# Interface substitutions in a minibinder against SecB

The target was the protein-export protein SecB from Salinisphaeraceae.

Target sequence: MAEDNGSQNEQPEAQRQVGLQKIYVRDASIEVPDGPRVFTEEYNPEVNVDLNTQIQSLSEETHQVILTVTVTAKQGERTAYIVEVQQAGVFQIEGFEADDERDHVLGAYCPSILFPYIRESVGDMVQRAGFPHFLLQPVNFDLLYAQHRASEDGTPSDASQATH

Starting binder sequence: GKEELIDYMVERLTENMAKFAQIFKENPDDYQEIEVEYYEELFELILDMIDYGVDNLGFSYSEAYDIYFEDVIPKMIELGKNFGLLFLLNQ

The two are predicted to dock like this:
Amino acid sequence: MAEDNGSQNEQPEAQRQVGLQKIYVRDASIEVPDGPRVFTEEYNPEVNVDLNTQIQSLSEETHQVILTVTVTAKQGERTAYIVEVQQAGVFQIEGFEADDERDHVLGAYCPSILFPYIRESVGDMVQRAGFPHFLLQPVNFDLLYAQHRASEDGTPSDASQATH
Amino acid sequence: GKEELIDYMVERLTENMAKFAQIFKENPDDYQEIEVEYYEELFELILDMIDYGVDNLGFSYSEAYDIYFEDVIPKMIELGKNFGLLFLLNQ
Repeated sequence: MAEDNGSQNEQPEAQRQVGLQKIYVRDASIEVPDGPRVFTEEYNPEVNVDLNTQIQSLSEETHQVILTVTVTAKQGERTAYIVEVQQAGVFQIEGFEADDERDHVLGAYCPSILFPYIRESVGDMVQRAGFPHFLLQPVNFDLLYAQHRASEDGTPSDASQATH
Repeated sequence: GKEELIDYMVERLTENMAKFAQIFKENPDDYQEIEVEYYEELFELILDMIDYGVDNLGFSYSEAYDIYFEDVIPKMIELGKNFGLLFLLNQ
């Protein structure tokens, strides 16, 4: 019997792969700076969400990506809670020969893999802080990456010297 | 040329988003699993579109990525928040 499907996985270079090797919460914190007073008032906060991505190269093919989410809920002049989670993943990156490809994988795609995990952790921690369920909304990681890219192209250390 | 690549990428991204909007409409309780699948398929789609620009239209990888991030993404944003349509509709 002939096997005519054994090479179906050919791609350009046949080697582009992203593998999640390890996932863990690197750091997590909860603050409720105005408990108990914040709980005596009607709950109607303004919520701010900040995302940050850090990349640490461990070797040419192995990289740690850390997605940090900080959620700050404010109610009038009070801070109801501050939750911060650092969701880390160790990724094996293979077959991406162009620097722009590898940068996109690490700066946008890898964070998108980590996002469901950090969403769950953030929601759990807000609930543990004594507040109603908070669901981290979907993120356009390519848009965030594009914005980061534009800011670095326009304002690197050269921009500091060439801001005239 | 550049306009050809922009139009190509916008069309493919729009088709992919419509596919996932329909999947979510049919399976609203599976929203997080659908989101994961969307990110994975988007990544593969971007790689395919970049390769098309390089292999078929003569761009470098750097030029094709510049077009994607500097021209295509803003145009998709102008079409509403269609990148996050599936998930932003749940806000």

All structures and binding outcomes were predicted from models of the complex, and none was measured.

## Helices 2 and 3 of the binder

Step 1 combined Glu35Leu, Phe43Leu and Tyr65Gln in the binder, and predicted binding deteriorated sharply versus the starting design, which remained the parent sequence. The variant could not be placed reliably on SecB. Originally, Glu35 formed a salt bridge with target Arg119, Phe43 sat against a hydrophobic patch (target Val18, Phe96, Val105 and Tyr109), and Tyr65 lay on target Asp100, Glu101 and His104. Losing a charge and two aromatic rings together may have removed too much support.

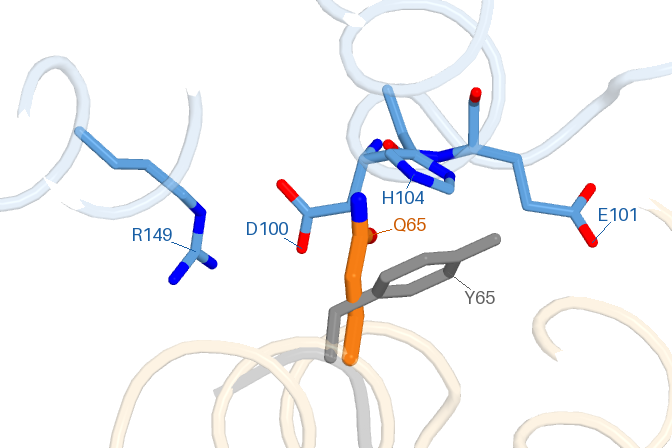
Tyr65Gln is overlaid on the parent pose near target Asp100, Glu101 and His104, with the old side chain gray, the new one orange and target residues blue. Only one of the repeated predictions is pictured each time, with dashes for its possible hydrogen bonds; the description keeps to bonds found in a majority of the models.

In step 2, modelled binding by the Tyr31Arg, Phe69His and Phe83Ala variant trailed that of the parent sequence. Arg31 only grazed target Leu135, where tyrosine had rested. His69 kept most of the phenylalanine's contacts but lost target Asp142, and Ala83 no longer reached target Asn140. Reduced packing at these sites probably contributed.

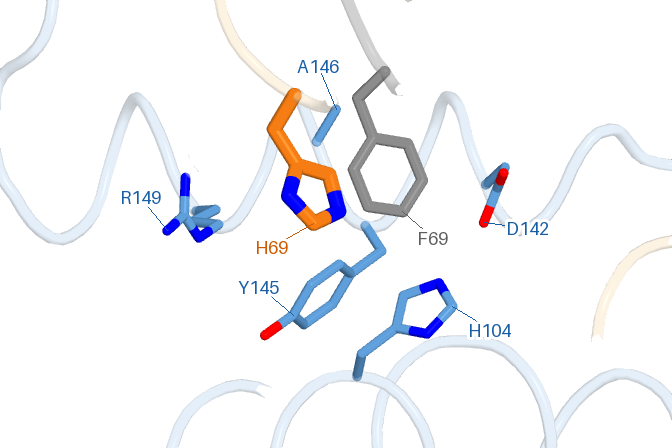
Phe69His is shown with target His104, Asp142, Tyr145, Ala146 and Arg149.

The computed affinity conferred by Tyr39Gln, Tyr61Phe and Ser62Tyr in step 3 fell far below that of the parent sequence. Gln39 still met target Ser112, but lacked the tyrosine's contact with target Phe141 and its hydrogen bond to the backbone of target Val139. Tyr62 leaned on target Asp100, where serine had formed a hydrogen bond. Phe61 preserved the earlier packing, making positions 39 and 62 the likelier causes.

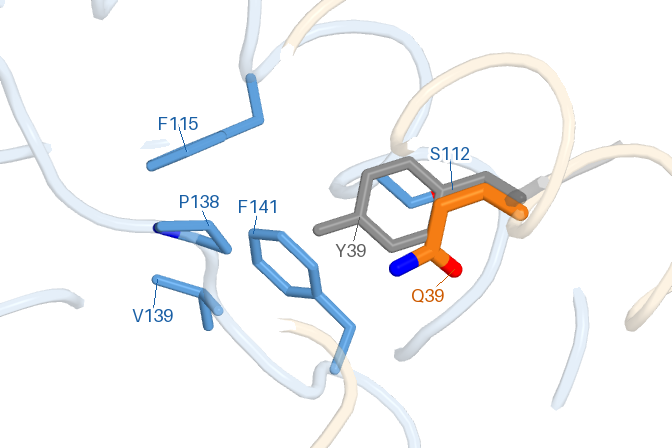
Tyr39Gln is shown with target Ser112, Val139 and Phe141.

For the step 4 variant, with Phe43Leu, Tyr65Phe and Phe69Tyr, binding was expected to be stronger than that of the parent sequence. Tyr69 added a hydrogen bond to target His104 while its ring stayed against target Tyr145, Ala146 and Arg149. Phe65 kept the tyrosine's contacts, and the smaller Leu43 retained target Val105 and Tyr109. The new hydrogen bond was a plausible source of the gain, although no substitution was tested alone. All three were carried forward.

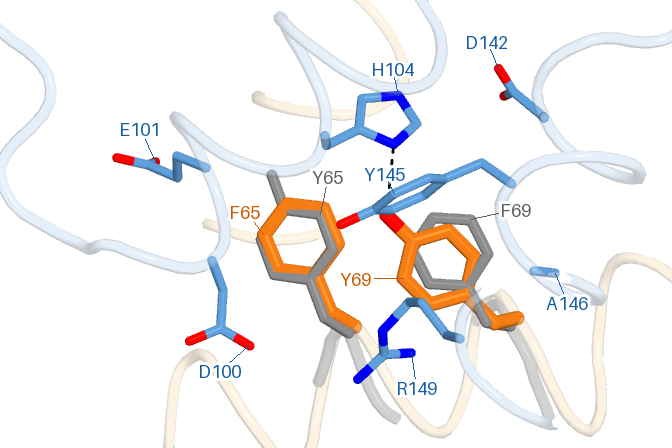
Phe69Tyr and Tyr65Phe are shown with target Asp100, Glu101, His104, Tyr145 and Arg149.

Step 5 introduced Tyr31Ser, Gln32Thr and Asn90Tyr, a predicted upgrade to binding. Thr32 formed a hydrogen bond with target Glu120, which glutamine had only brushed, suggesting that a short hydroxyl-bearing side chain suited this carboxylate. Neither Ser31 nor Tyr90 held a persistent contact. Elsewhere, binder Phe83 and Leu85 settled against target Asp142 and Pro138, respectively. This variant became the parent sequence.

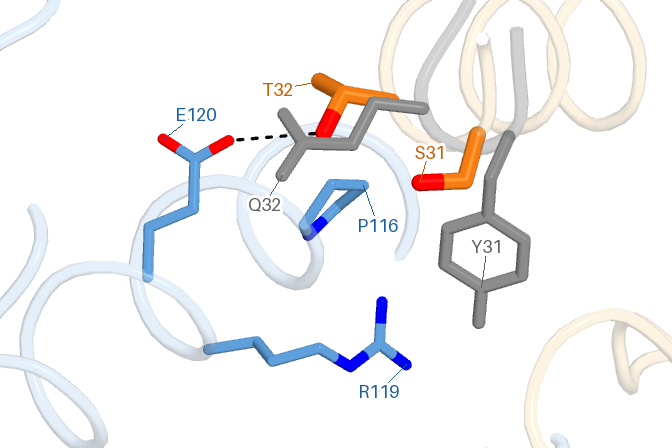
Gln32Thr and Tyr31Ser are shown with target Pro116, Arg119 and Glu120.

With Glu35Arg, Leu43Met and Phe65Glu, the step 6 variant appeared in the models to bind far less strongly than the parent sequence. No dependable arrangement of the complex emerged. Judged from the parent pose, charge repulsion was likely: Arg35 would face target Arg119, and Glu65 would put a carboxylate where a ring had covered target Asp100 and Glu101.

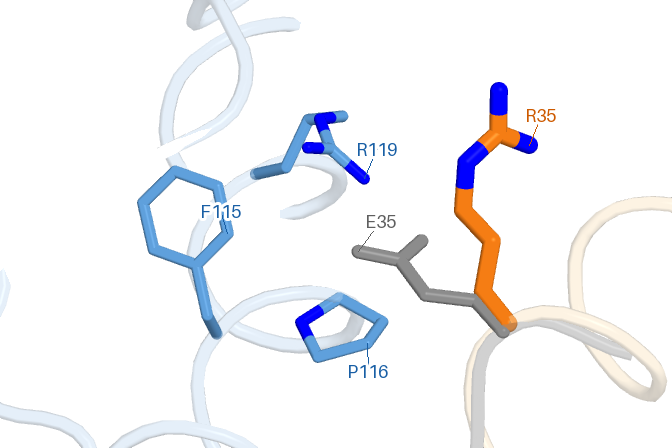
Glu35Arg is overlaid on the parent pose near target Phe115, Pro116 and Arg119.

Step 7 made Leu43Gln, Tyr61Glu and Tyr69Phe, and predicted binding deteriorated versus the parent sequence. The polar Gln43 lost target Val105, and Phe69 could not hydrogen-bond to target His104. Glu61 exchanged packing against target Ala98 and Glu101 for a salt bridge with target Arg16, but lay near the like charge of Glu101. The new bridge apparently did not offset these costs.

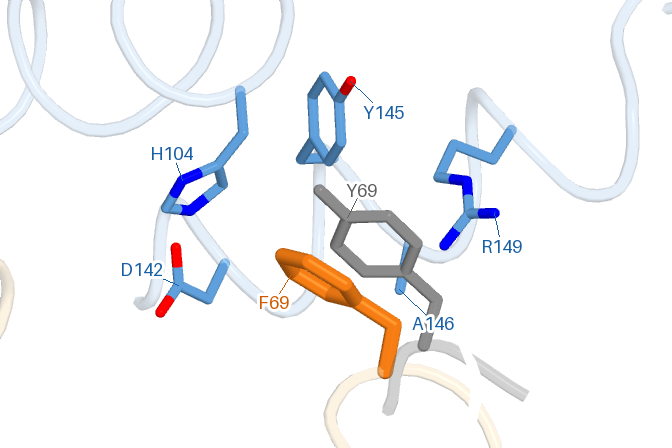
Tyr69Phe is shown with target His104, Asp142, Tyr145 and Ala146.

## The binder's C-terminal loop and helical contacts

In step 8, modelled binding by the Tyr39Arg, Ile77Gln and Leu89Ala variant resembled that of the parent sequence, which was retained. Arg39 kept the contact with target Ser112, hydrogen-bonded to its backbone and reached target Ile113. Its long chain and polar tip may have stood in for tyrosine better than the shorter glutamine had. Gln77 gained contact with target Leu143, while position 89 remained uninvolved.

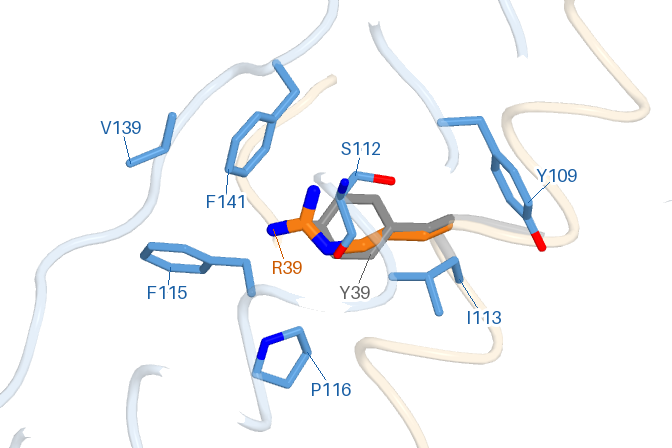
Tyr39Arg is shown with target Tyr109, Ser112 and Ile113.

The computed affinity conferred by Tyr69Glu, Asn82His and Tyr90Phe in step 9 lagged far behind that of the parent sequence. Glu69 formed a salt bridge with target Arg149 but gave up target His104 and Ala146, and His82 lost the asparagine's hydrogen bond to target Asn140. These losses seemed to outweigh both the bridge and a new contact between Phe90 and target Pro138.

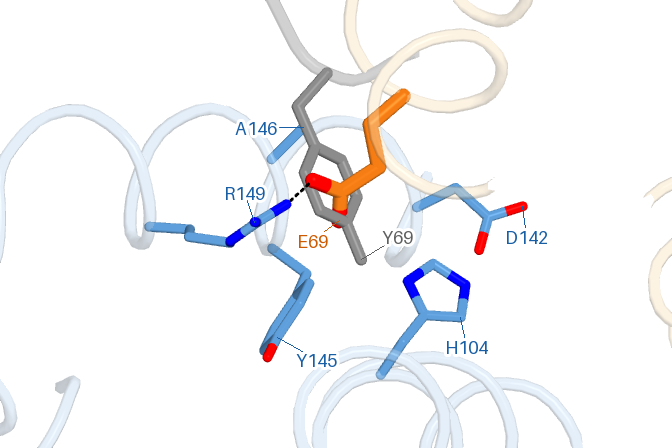
Tyr69Glu is shown with target His104, Tyr145, Ala146 and Arg149.

For the step 10 variant, with Ile46Val, Asp51Asn and Asn82Ser, expected binding was on par with that of the parent sequence, which again stood. Asn51 lost the salt bridge to target Arg16 but replaced a like-charge approach to target Glu101 with a hydrogen bond, possibly an even trade. Val46 rested on target His104. Ser82 lost the bond to target Asn140, suggesting that this bond was dispensable and that position 69 mattered more in step 9.

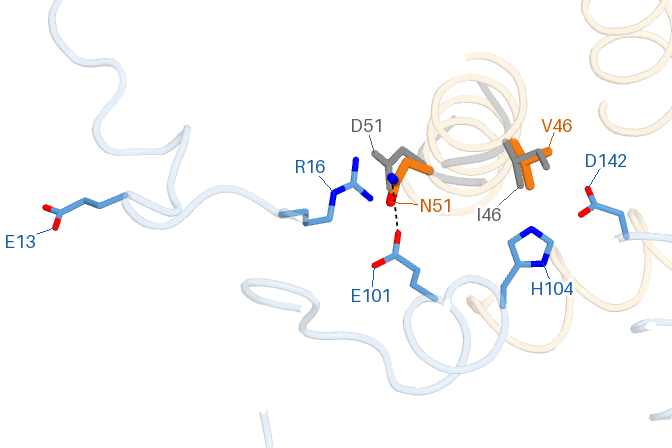
Asp51Asn and Ile46Val are shown with target Arg16, Glu101 and His104.

Step 11 brought Glu35Gln, Ile73Arg and Leu86Pro, a large predicted downgrade to binding. Gln35 reduced the salt bridge with target Arg119 to a hydrogen bond. Arg73 paired with target Asp142 but lost the isoleucine's hydrophobic contact with target Leu143, and Pro86 met target Pro138. The binder also shifted on SecB, so the damage may have extended beyond the substituted sites.

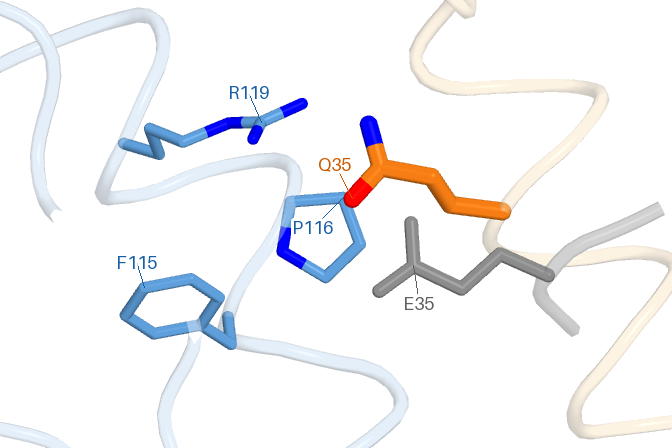
Glu35Gln is shown with target Phe115, Pro116 and Arg119.

## SecB's hydrophobic patch and its acidic edge

Carrying Leu43Phe, Tyr61Ser and Ser62Asp, the step 12 variant seemed in the models to bind much less strongly than the parent sequence. Phe43 covered more of the hydrophobic patch than leucine, but Ser61 was too small to preserve the ring's packing against target Ala98 and Glu101. Binder Asp62 and Asp66 both lay near target Asp100, probably adding repulsion.

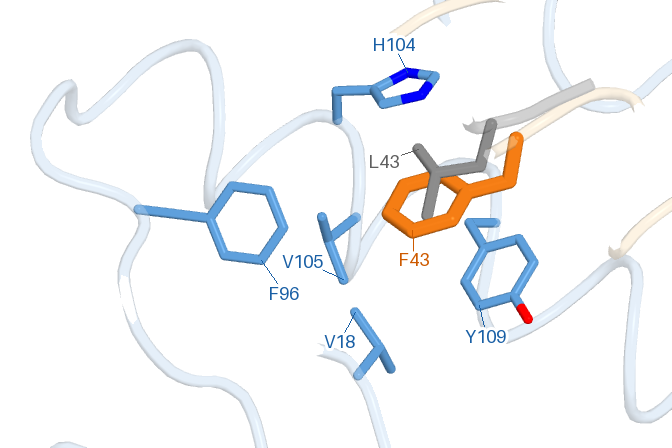
Leu43Phe is shown with target Val18, Phe96, His104, Val105 and Tyr109.

Step 13 combined Leu43Met, Ser62Trp and Tyr90Asp, and predicted binding deteriorated steeply versus the parent sequence. Met43 touched the same residues as leucine, Trp62 only skimmed the target, and Asp90, like tyrosine, made no lasting contact. The contacts did not explain this result.

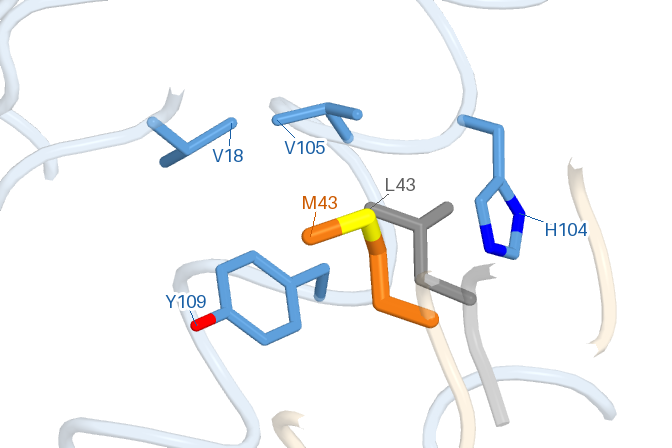
Leu43Met is shown with target Val18, His104, Val105 and Tyr109.

In step 14, modelled binding by the Leu47Lys, Ser62Tyr and Gly84His variant trailed that of the parent sequence by a wide margin. Leu47 had nestled among target Arg16, Phe96 and Glu101. Lysine hydrogen-bonded to Arg16 but left the others, consistent with a charged side chain fitting this partly hydrophobic site poorly. Tyr62 met target Ala98, His84 stayed peripheral, and binder Tyr68 lost its packing against target Asp142.

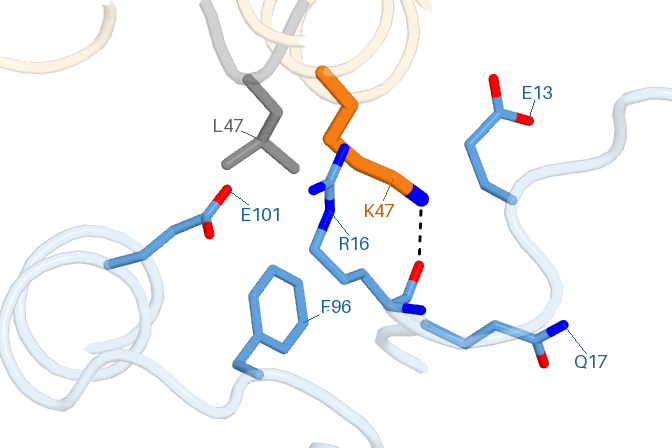
Leu47Lys is shown with target Arg16, Phe96 and Glu101.

## The surface around SecB His104 and Asp142

The computed affinity conferred by Tyr69His, Ile73Arg and Gly84Gln in step 15 fell far short of that of the parent sequence. The binder's placement was too uncertain to assign contacts. The smaller histidine may have failed to span target His104 and Tyr145 as tyrosine had, while arginine replaced a hydrophobic partner of target Leu143.

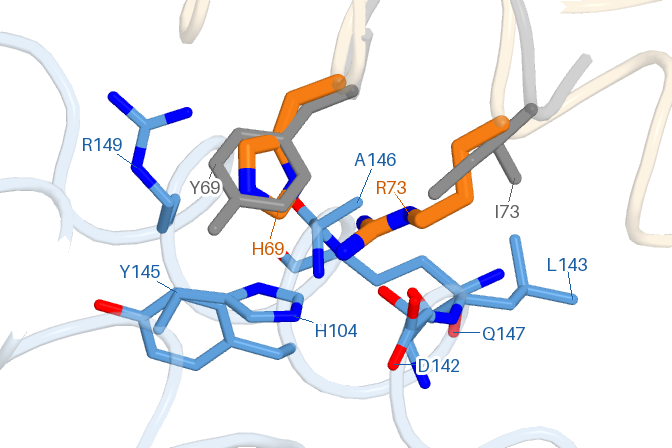
Tyr69His and Ile73Arg are overlaid on the parent pose near target His104, Asp142, Leu143 and Tyr145.

For the step 16 variant, with Glu35Ile, Leu43Gln and Asp51Glu, binding was expected to be weaker than that of the parent sequence. In a shifted pose, Ile35 lay against target Phe115 and Pro138, and the salt bridge to target Arg119 was gone. Gln43 traded target Val105 for hydrogen bonds to target His104 and Asp142, while Glu51 kept the bridge to target Arg16. The new contacts apparently did not make up for the old.

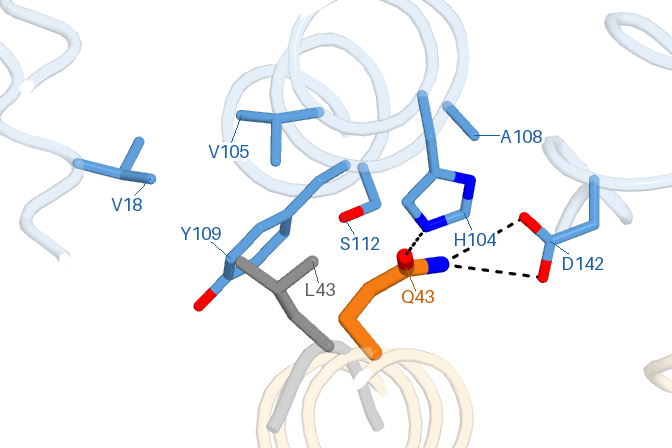
Leu43Gln is shown with target His104, Val105, Tyr109 and Asp142.

Step 17 reversed step 4 through Leu43Phe, Phe65Tyr and Tyr69Phe, a predicted downgrade to binding. Phe43 regained target Val18 and Phe96, and Tyr65 hydrogen-bonded to target Glu101. However, Phe69 lacked the bond to target His104, and binder Tyr61 lost its packing against target Ala98 and Glu101. The result supported the step 4 substitutions as a group without separating them.

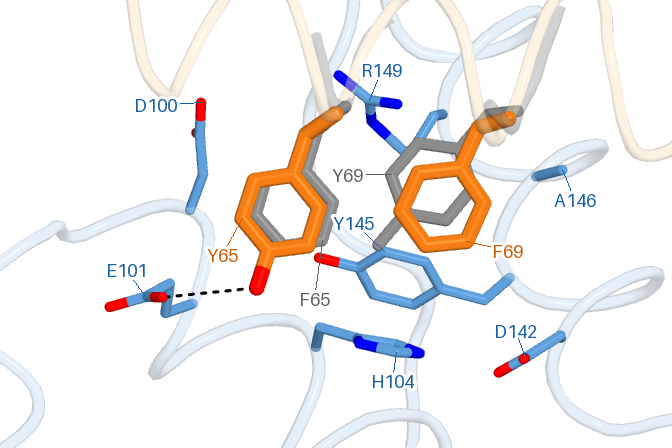
Tyr69Phe and Phe65Tyr are shown with target Asp100, Glu101, His104, Tyr145 and Arg149.

## The interface as a whole

The best design came from step 5 and was predicted to bind far better than the starting design. It carried Tyr31Ser, Gln32Thr, Phe43Leu, Tyr65Phe, Phe69Tyr and Asn90Tyr.

Final binder sequence: GKEELIDYMVERLTENMAKFAQIFKENPDDSTEIEVEYYEELLELILDMIDYGVDNLGFSYSEAFDIYYEDVIPKMIELGKNFGLLFLLYQ

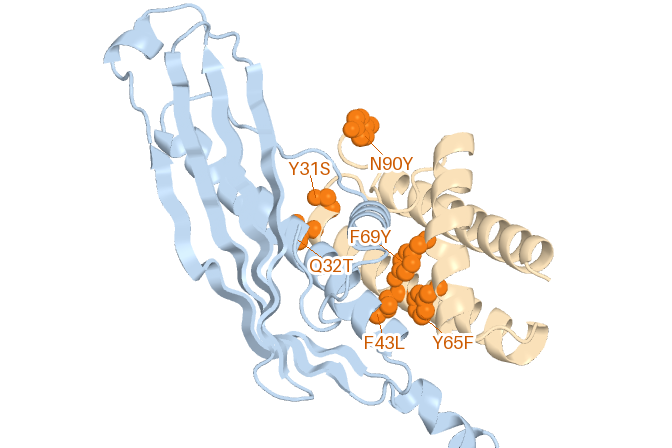
The final complex is shown with SecB pale blue, the binder pale orange and side chains that differ from the start as orange spheres.

Because substitutions were always made together, preferences at single positions remained inferences. On binder helix 2, the predictions favored a hydrogen-bond donor at 32 for target Glu120 and an acid at 35 for target Arg119. Position 39 accepted a long side chain, tyrosine or arginine, against target Ser112. Leucines at 43 and 47 suited the hydrophobic patch, where a larger ring at 43 brought no evident benefit.

On helix 3, the predictions favored aromatic rings at 61 and 65 over the target's Ala98 to His104 stretch, tyrosine at 69 to link target His104 with the Tyr145 to Arg149 surface, and a hydrophobic residue at 73 against target Leu143. Binder positions 46, 51, 77, 82 and 89 tolerated some change. The predictions disfavored variants that removed the acid at 35, put polar or charged residues at 43, 47 or 73, added bulk at 62, or placed acids at 61, 62 or 65 beside target Asp100 and Glu101.